# Fitting a nanobody to the strands of an ACT domain

How does a binder hold a surface where nonpolar patches lie among acidic side chains and polar backbone groups? It needs to cover the nonpolar parts while supplying partners for the polar groups it shields from water. That is the problem at this site, formed from strands, loops and part of a helix in an amino acid-binding ACT domain-containing protein from Alteromonadaceae.

Target sequence: MTHTINLIAQSRPETMERVLRVVRHRGFALNAVEMKNCDQSNTVNIQLTVSGERPISNLEHQLKKLYDVTELELNSALSQSAVAMNA

Starting nanobody (VHH) sequence: QVKLQESGGGLVQPGESLTLSCAVSVRSGRIFSMGWYRQAPGKQREMVASIGSRVGTKYLDSVKGRFTVSRDNTKNTVKLQMNSLKPEDTAIYYCNAFINSGNSIDQYWGQGTQVTVSS

Folding the sequences together gives this model.
């Protein structure tokens, strides 16, 4: 099952590493990452596309706990037709 | 079009309180998160507080316990209650919102409101 997660975080050198470490530790495959910095506020917008059979709520809960993460939103889609329509 | 309108800044003495308010008007899209940043002369703009529906509140360490951010979803208003103000809190305070237009999440700013804590 494929999930898209949108995150807003404070941009620190370790922020992306910590986010990706959580994805790995929760056993999700990382299909895509998009990152967009905003230098004026020192923030980063991160969009993760992940896939896996484990409950996505475990990943979501761990991402919420990261110091630098200020908001997130989860979207889930079926991996077949829904993925093609969402692109 | 997104509009952010701040109010509540001013000059106070150490130990006093202020409440900042920001009304967020969004014609298209929805609010992803809101918050407050500040910028003192010669320094970078820094996050003071954020509020998100999924993550909740986050605070700059130096204001934790003194400042409280809250949101009135009925009016799309974010407030910053600032207690026990110190000269170090002197800065321009900016309302901030991230808006999800469906295609992207973009950041928007208010005009800023001056908070001055006399020494």
């Amino acid at each position: 099952m494929t999930h898209t997660i949108n995150l807003i975080a404070q941009s620190r050198p370790e922020t992306m590493e910590r986010v990706l470490r959580v994805v790995r530790h929760r056993g999700f495959a990382l299909n895509a990452v998009e990152m967009k910095n905003c230098d004026q506020s020192n923030t980063v917008n991160i969009q993760l596309t992940v896939s896996g059979e484990r409950p996505i709520s475990n990943l979501e809960h761990q991402l919420k706990k990261l110091y630098d993460v200020t908001e997130l939103e989860l979207n889930s889609a079926l991996s077949q037709s829904a993925v093609a329509m969402n692109a | 079009q997104v509009k952010l309108q701040e109010s509540g800044g001013g000059l106070v003495q150490p130990g006093e309180s202020l409440t900042l308010s920001c009304a967020v008007s969004v014609r298209s899209g929805r609010i992803f998160s809101m918050g407050w940043y500040r910028q003192a002369p010669g320094k970078q703009r820094e996050m003071v507080a954020s509020i998100g529906s999924r993550v909740g509140t986050k605070y700059l360490d130096s204001v934790k316990g003194r400042f409280t951010v809250s949101r009135d979803n009925t009016k799309n208003t974010v407030k910053l209650q600032m207690n026990s103000l110190k000269p170090e809190d002197t800065a321009i305070y900016y309302c901030n919102a991230f808006i999800n237009s469906g295609n992207s999440i973009d950041q928007y700013w208010g005009q800023g409101t001056q908070v001055t804590v006399s020494s």

Residues are numbered sequentially along each chain, not by an antibody scheme. All structures and binding outcomes here come from computer predictions of the complex, not from measurement. Each candidate carries substitutions in the binder and is compared with the working design, the best one so far, which at first is the starting nanobody.

## 1. F32R and S53E

In CDR1, Phe32 lies across target Asn6, Ile8, Glu71, Leu72 and Glu73. In CDR2, Ser53 makes a backbone hydrogen bond to target Glu71.

The candidate ranks far worse, and its position on the target is uncertain. Arg32 may suit the nonpolar part of the patch poorly, or Glu53 may be repelled by Glu71.

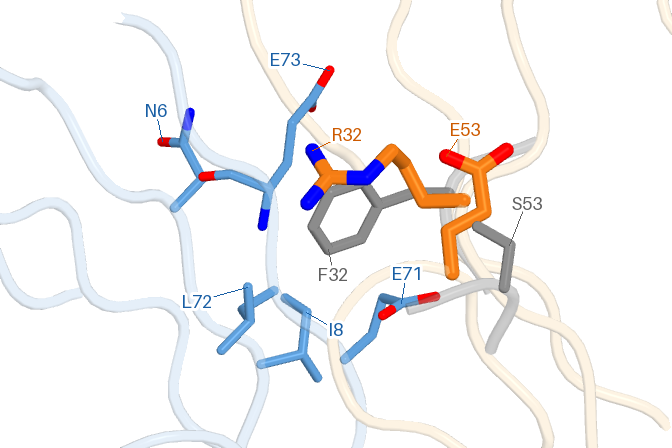
F32R and S53E are overlaid on the earlier pose near target Ile8, Glu71 and Glu73, with old side chains gray, new ones orange and target residues blue. Only one of the repeated predictions is pictured each time, with dashes for its possible hydrogen bonds; the discussion ignores those that don't recur across predictions.

## 2. S50R and I105R

Ser50 of CDR2 rests against target Thr70. Ile105 of CDR3 contacts target Asn6 and forms a backbone hydrogen bond to Asn45.

The modelled interface deteriorates sharply, leaving no dependable binding geometry. Either site may lack room for a long, charged side chain.

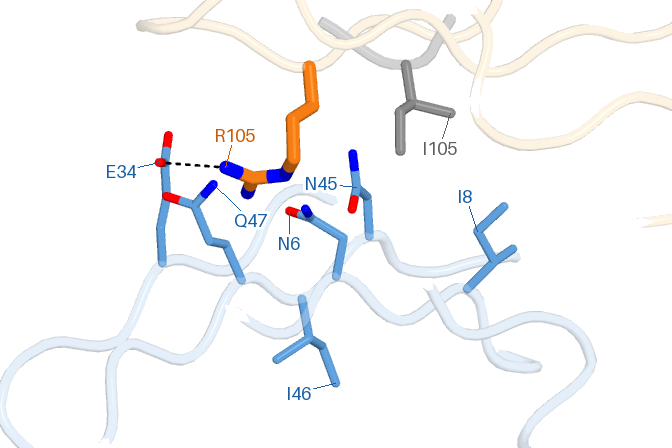
I105R is shown with target Asn6, Ile8 and Asn45.

## 3. V55S and F98Y

Val55 of CDR2 sits along target Val69, Thr70 and Glu71, with a backbone hydrogen bond to Glu71. Phe98 of CDR3 covers target Ile8 and Thr43.

The modelled interaction gets much weaker, and no reliable arrangement emerges. Both substitutions put a hydroxyl at a previously nonpolar position, which could be costly if it is buried without a partner.

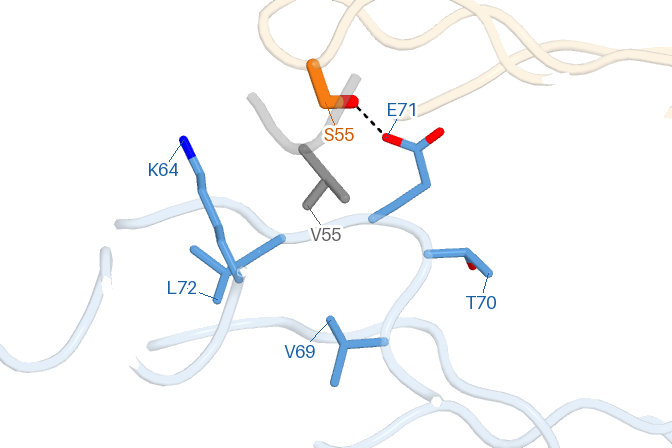
V55S is shown beside target Val69, Thr70 and Glu71.

## 4. R30K and G52E

Arg30 of CDR1 forms a salt bridge with target Glu73, while Gly52 of CDR2 only grazes target Thr70 and Glu71.

This pair ranks far worse and cannot be placed with confidence. Lysine keeps the positive charge, so the likelier culprit is Glu52, which adds bulk and negative charge near target Glu71. Neither is tested alone.

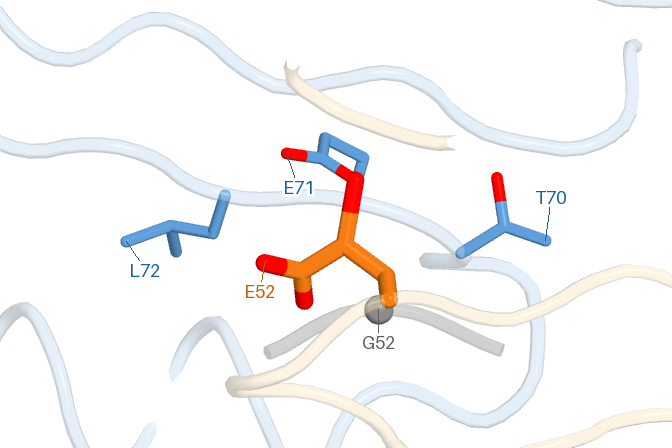
G52E is shown with target Thr70, Glu71 and Leu72.

## 5. F32H and K58Y

Phe32 covers the patch around target Ile8 and Leu72. Lys58 of CDR2 donates hydrogen bonds to the backbone of target Leu66 and Val69.

The result is a much weaker modelled interaction with an unresolved pose. Histidine is more polar than phenylalanine, and tyrosine probably cannot replace an ammonium group among backbone carbonyls.

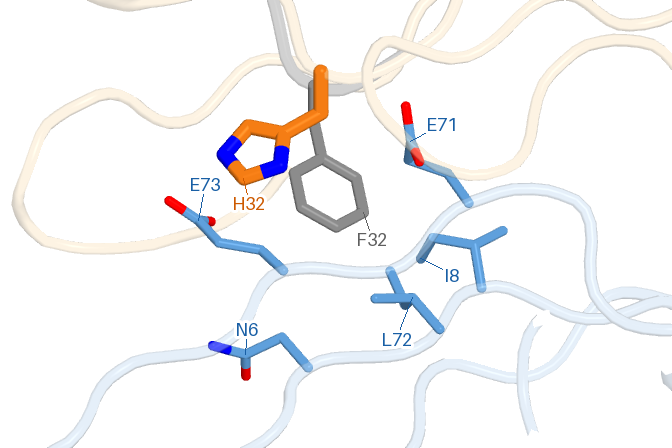
F32H is overlaid on the earlier pose near target Asn6, Ile8 and Leu72.

## 6. F32Y and F98R

Phe32 and Phe98 both touch target Ile8, with Phe32 extending to Glu73 and Phe98 to Thr43.

The candidate ranks far below the working design, with no trustworthy docking. Bringing a hydroxyl and a charge toward the same hydrophobic side chain is a plausible cause.

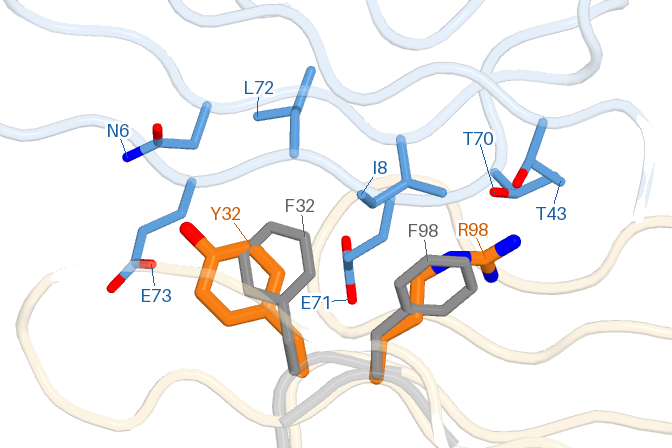
F32Y and F98R are overlaid on the earlier pose around target Ile8, Thr43 and Glu71.

## 7. R54Y and K58R

Arg54 of CDR2 forms a salt bridge with target Glu60, leans on Glu71 and Leu72, and makes a backbone hydrogen bond to Glu71. Lys58 bonds to the backbone of target Leu66 and Val69.

The modelled interface improves, and this becomes the working design. Tyr54 gives up the salt bridge but lies against target Lys64 and Leu72, with backbone hydrogen bonds to Lys64 and Glu71. Arg58 bonds to the backbone of target Lys64, Tyr67 and Val69 and rests against Tyr67 and Thr70. Its broad guanidinium group seems well matched to these carbonyls, though the gain belongs to the pair.

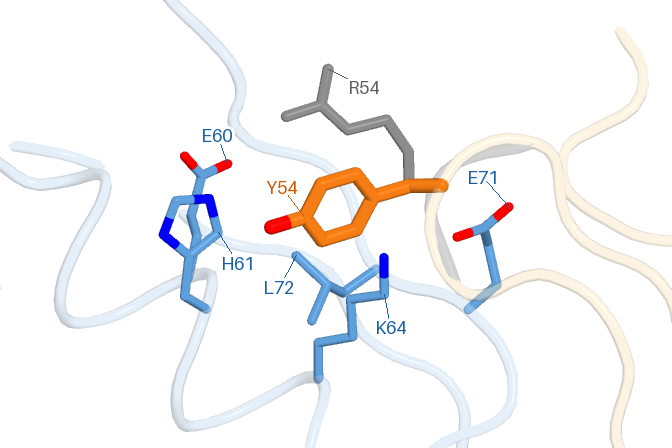
R54Y is shown with target Glu60, Lys64, Glu71 and Leu72.

## 8. Y59I and F98I

Tyr59 of CDR2 makes a backbone hydrogen bond to target Tyr67, and Phe98 covers target Ile8 and Thr43.

The modelled interaction weakens greatly, and the pose becomes uncertain. Isoleucine is hydrophobic too, so shape may matter: it may lack the reach of Phe98, or disturb the backbone at position 59.

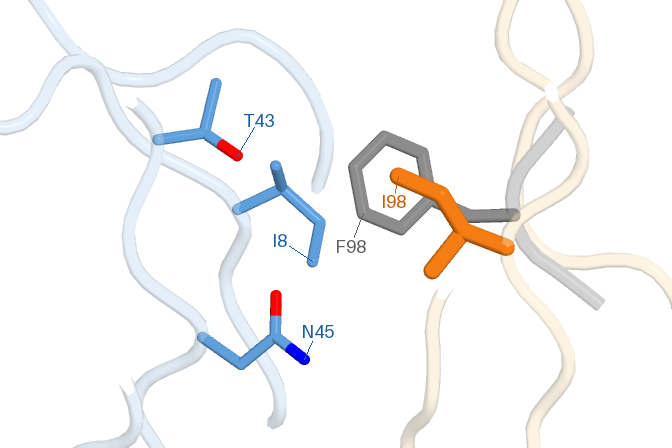
F98I is shown with target Ile8, Thr43 and Asn45.

## 9. F32L and S53R

Phe32 spans target Asn6, Ile8 and Glu71 through Glu73. Ser53 has its backbone hydrogen bond to target Glu71.

This candidate ranks better and takes over as the working design. Leu32 touches just Glu71 and Glu73 of the target, and Arg53 keeps the backbone bond. Binder Ser33 gains a backbone hydrogen bond to Glu71. Binder Tyr54 shifts its packing from target Lys64 to Glu73, and Val55 loses target Val69.

A smaller nonpolar residue may let the loops settle against the strand. Arg53 may also complement the nearby acids, although it shows no salt bridge.

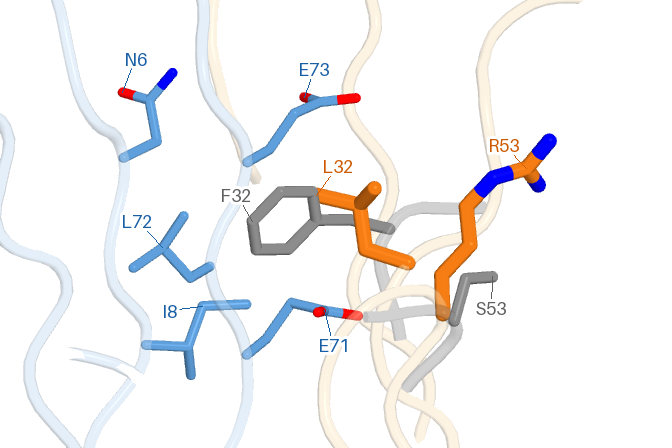
F32L and S53R are shown with target Ile8, Glu71 and Glu73.

## 10. L32Y and S33K

Leu32 touches target Glu71 and Glu73. Its CDR1 neighbor Ser33 nestles against Glu71 and makes a backbone hydrogen bond to it.

The modelled interface deteriorates severely, and no pose is convincing. Lysine beside a glutamate looks attractive, but both new side chains are larger and may crowd the strand.

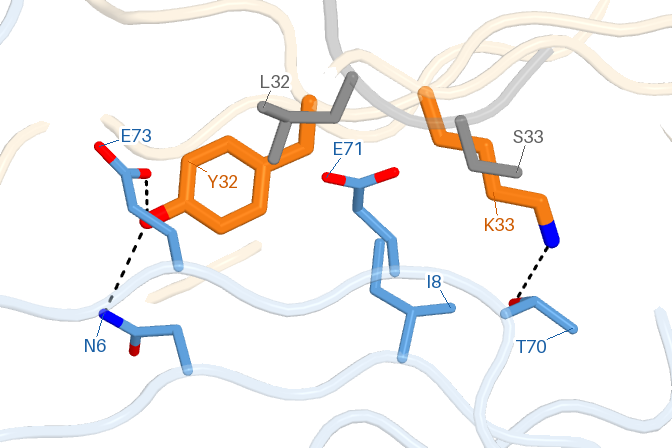
L32Y and S33K are shown near target Ile8, Thr70 and Glu71.

## 11. S33V and R53S

Ser33 and Arg53 each make a backbone hydrogen bond to target Glu71, which Ser33 also rests against.

The modelled interaction gets weaker. Ser53 keeps its bond, while Val33 contacts target Ile8, Thr70 and Glu71 but loses the hydrogen bond. Binder Leu32 trades Glu71 for Ile8, and framework Tyr37 gains a hydrogen bond to target Gln10. The added contacts apparently do not make up for the lost backbone bond, the lost positive charge, or both.

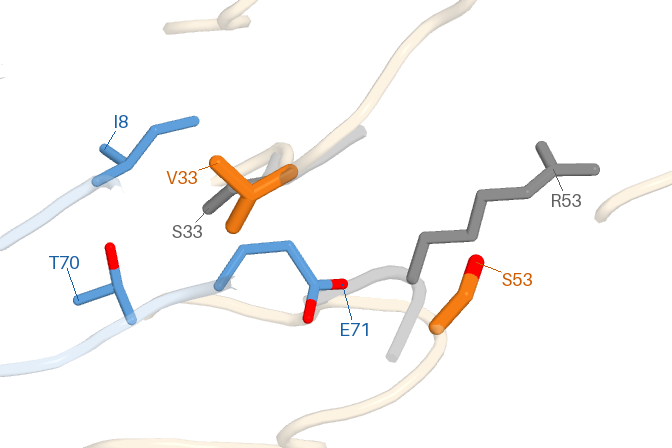
S33V and R53S are shown with target Ile8, Thr70 and Glu71.

## 12. S50Q and V55K

Ser50 now just brushes target Thr70. Val55 fits among target Lys64, Thr70, Glu71 and Leu72, with a backbone hydrogen bond to Glu71.

The ranking falls steeply, and the complex has no well-defined arrangement. Lys55 would bring a charge into a snug site beside target Lys64, and Gln50 may be too long.

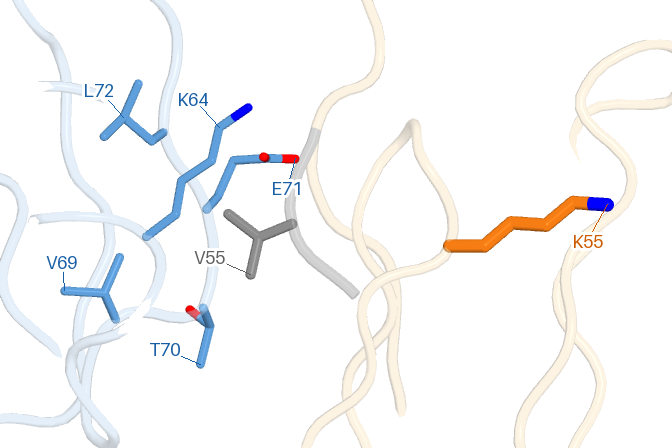
V55K is overlaid on the earlier pose near target Lys64, Thr70 and Leu72.

## 13. V55S and I105N

Val55 occupies the site between target Lys64 and Leu72. Ile105 contacts target Asn6 and has a backbone hydrogen bond to Asn45.

The modelled interaction is far weaker, without a credible pose. Both replacements are compact but polar, which suggests that lost hydrophobic contact matters in at least one place.

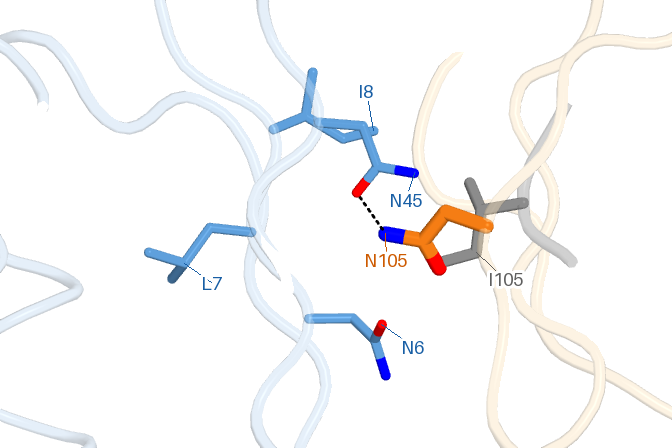
I105N is shown with target Asn6, Ile8 and Asn45.

## 14. T57P and D106K

Neither Thr57 in CDR2 nor Asp106 in CDR3 makes lasting contact with the target.

The modelled interface improves, and both substitutions join the working design. Pro57 and Lys106 also lack steady contacts, but new ones appear elsewhere. Framework Arg45 hydrogen-bonds to target Gln40, Phe98 reaches target Cys38, and Gln107 bonds to the backbone of target Asp39.

The effect is presumably indirect. Proline may stiffen CDR2, and the charge reversal may favor approach to the loop bearing Asp39.

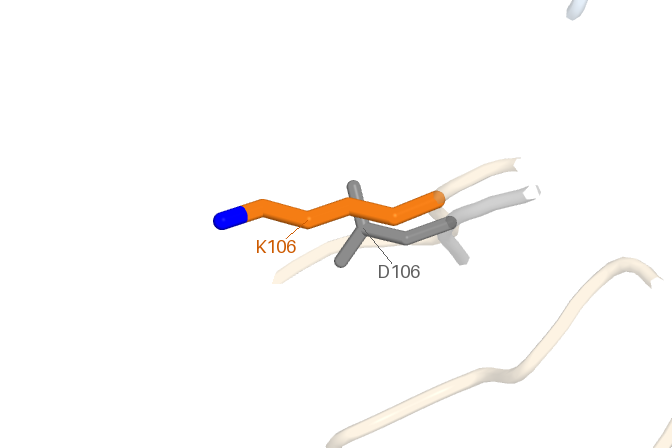
D106K is shown with no target residue close enough to draw.

## 15. S33Y and Q107E

Ser33 lies against target Glu71 and makes a backbone hydrogen bond to it. Gln107 of CDR3 hydrogen-bonds to target Ser41 and the Asp39 backbone.

The candidate ranks much worse. Tyr33 leaves Glu71 for target Ile8 and Thr70. Glu107 keeps the Ser41 bond and touches target Cys38, but loses Asp39. Binder Arg53 gains a salt bridge to Glu71, while binder Met47 and Ser50 lose target Gln10 and Thr70. The large ring probably shifts the fit, and a carboxylate cannot donate a hydrogen bond to a carbonyl as an amide can.

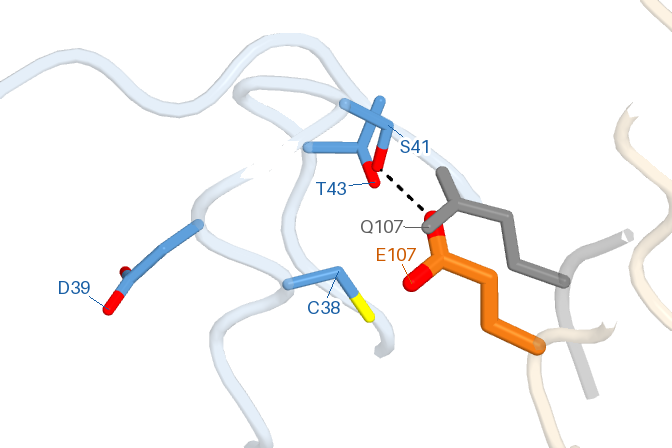
Q107E is shown with target Cys38, Asp39 and Ser41.

## 16. R58Y and I105W

Arg58 now bonds to the backbone of target Lys64, Leu66, Tyr67 and Val69, and rests against Tyr67 and Thr70. Ile105 contacts target Asn6 and makes a backbone hydrogen bond to Asn45.

The modelled interaction gets far weaker. Tyr58 touches target Thr70 and hydrogen-bonds to Gln10, abandoning the backbone network, and binder Tyr59 loses its bond to target Tyr67. Trp105 spreads over target Asn6, Leu7, Ile8, Glu71 and Glu73 but loses Asn45. Broader packing appears to be a poor exchange for these hydrogen bonds.

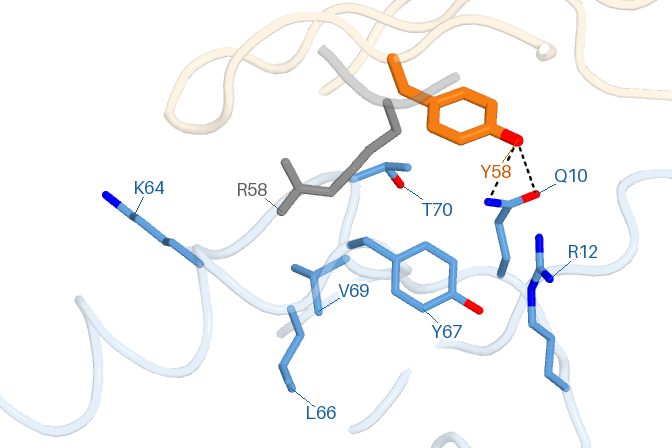
R58Y is shown with target Gln10, Lys64, Tyr67 and Thr70.

## 17. Y54Q and F98W

Tyr54 lies on target Leu72 and Glu73, with backbone hydrogen bonds to Lys64 and Glu71. Phe98 covers target Ile8 and Cys38.

This pair ranks worse. Gln54 still bonds to Lys64 and Glu71 and touches Leu72, but loses Glu73. Trp98 extends to target Asn45, while binder Ile105 loses its bond to that residue and binder Arg45 loses target Gln40. The larger ring may displace its neighbors, and glutamine may cover the strand less well than tyrosine.

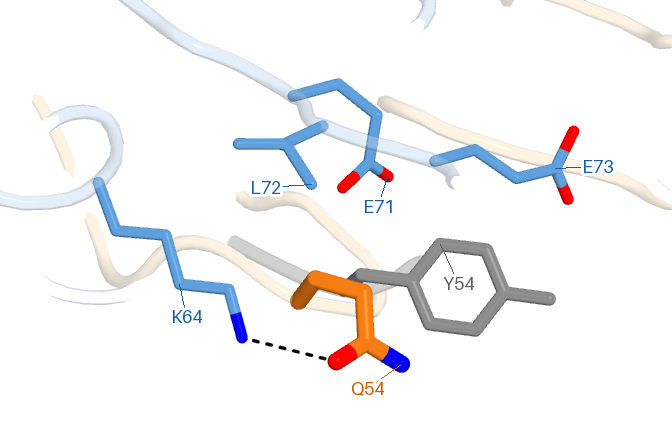
Y54Q is shown with target Lys64, Glu71, Leu72 and Glu73.

## What this target wants from a binder

The best design overall is candidate 14, carrying F32L, S53R, R54Y, T57P, K58R and D106K. It ranks far better than the start, and its interface is predicted with confidence.

Final sequence: QVKLQESGGGLVQPGESLTLSCAVSVRSGRILSMGWYRQAPGKQREMVASIGRYVGPRYLDSVKGRFTVSRDNTKNTVKLQMNSLKPEDTAIYYCNAFINSGNSIKQYWGQGTQVTVSS

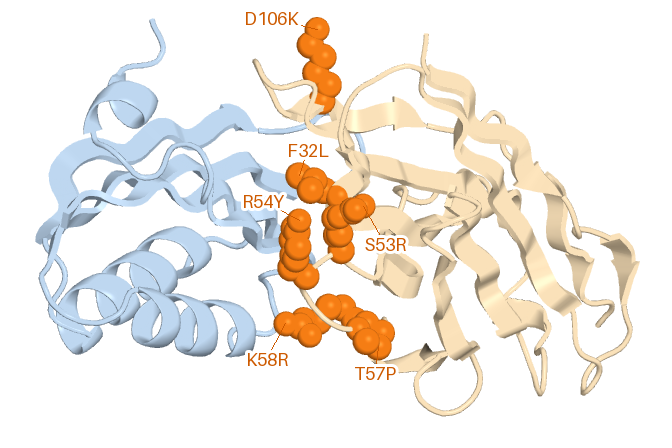
The whole final complex is shown with the target pale blue, the binder pale orange and side chains that differ from the start as orange spheres.

Because substitutions come in pairs, preferences at single positions remain inferences. The predictions favor close contact with the target strand from Thr70 to Glu73, with backbone hydrogen bonds to Glu71 from binder Ser33, Arg53 and Tyr54. Binder Arg30 and Asn100 supply polar partners for target Glu73. On either side, Arg58 donates hydrogen bonds to the backbone between target Lys64 and Val69, and Gln107 to target Asp39 and Ser41.

They also favor nonpolar side chains of the right size: leucine at binder position 32, valine at 55, phenylalanine at 98 over target Ile8, and isoleucine at 105. Tyrosine suits position 54 over target Leu72, and Pro57 with Lys106 appears to help from outside the interface.

The changes to avoid, by these predictions, are polar or charged replacements at 32, 55, 98 and 105, larger residues at 33, 50 and 52, tyrosine at 58, and new acids near target Glu71 or Asp39.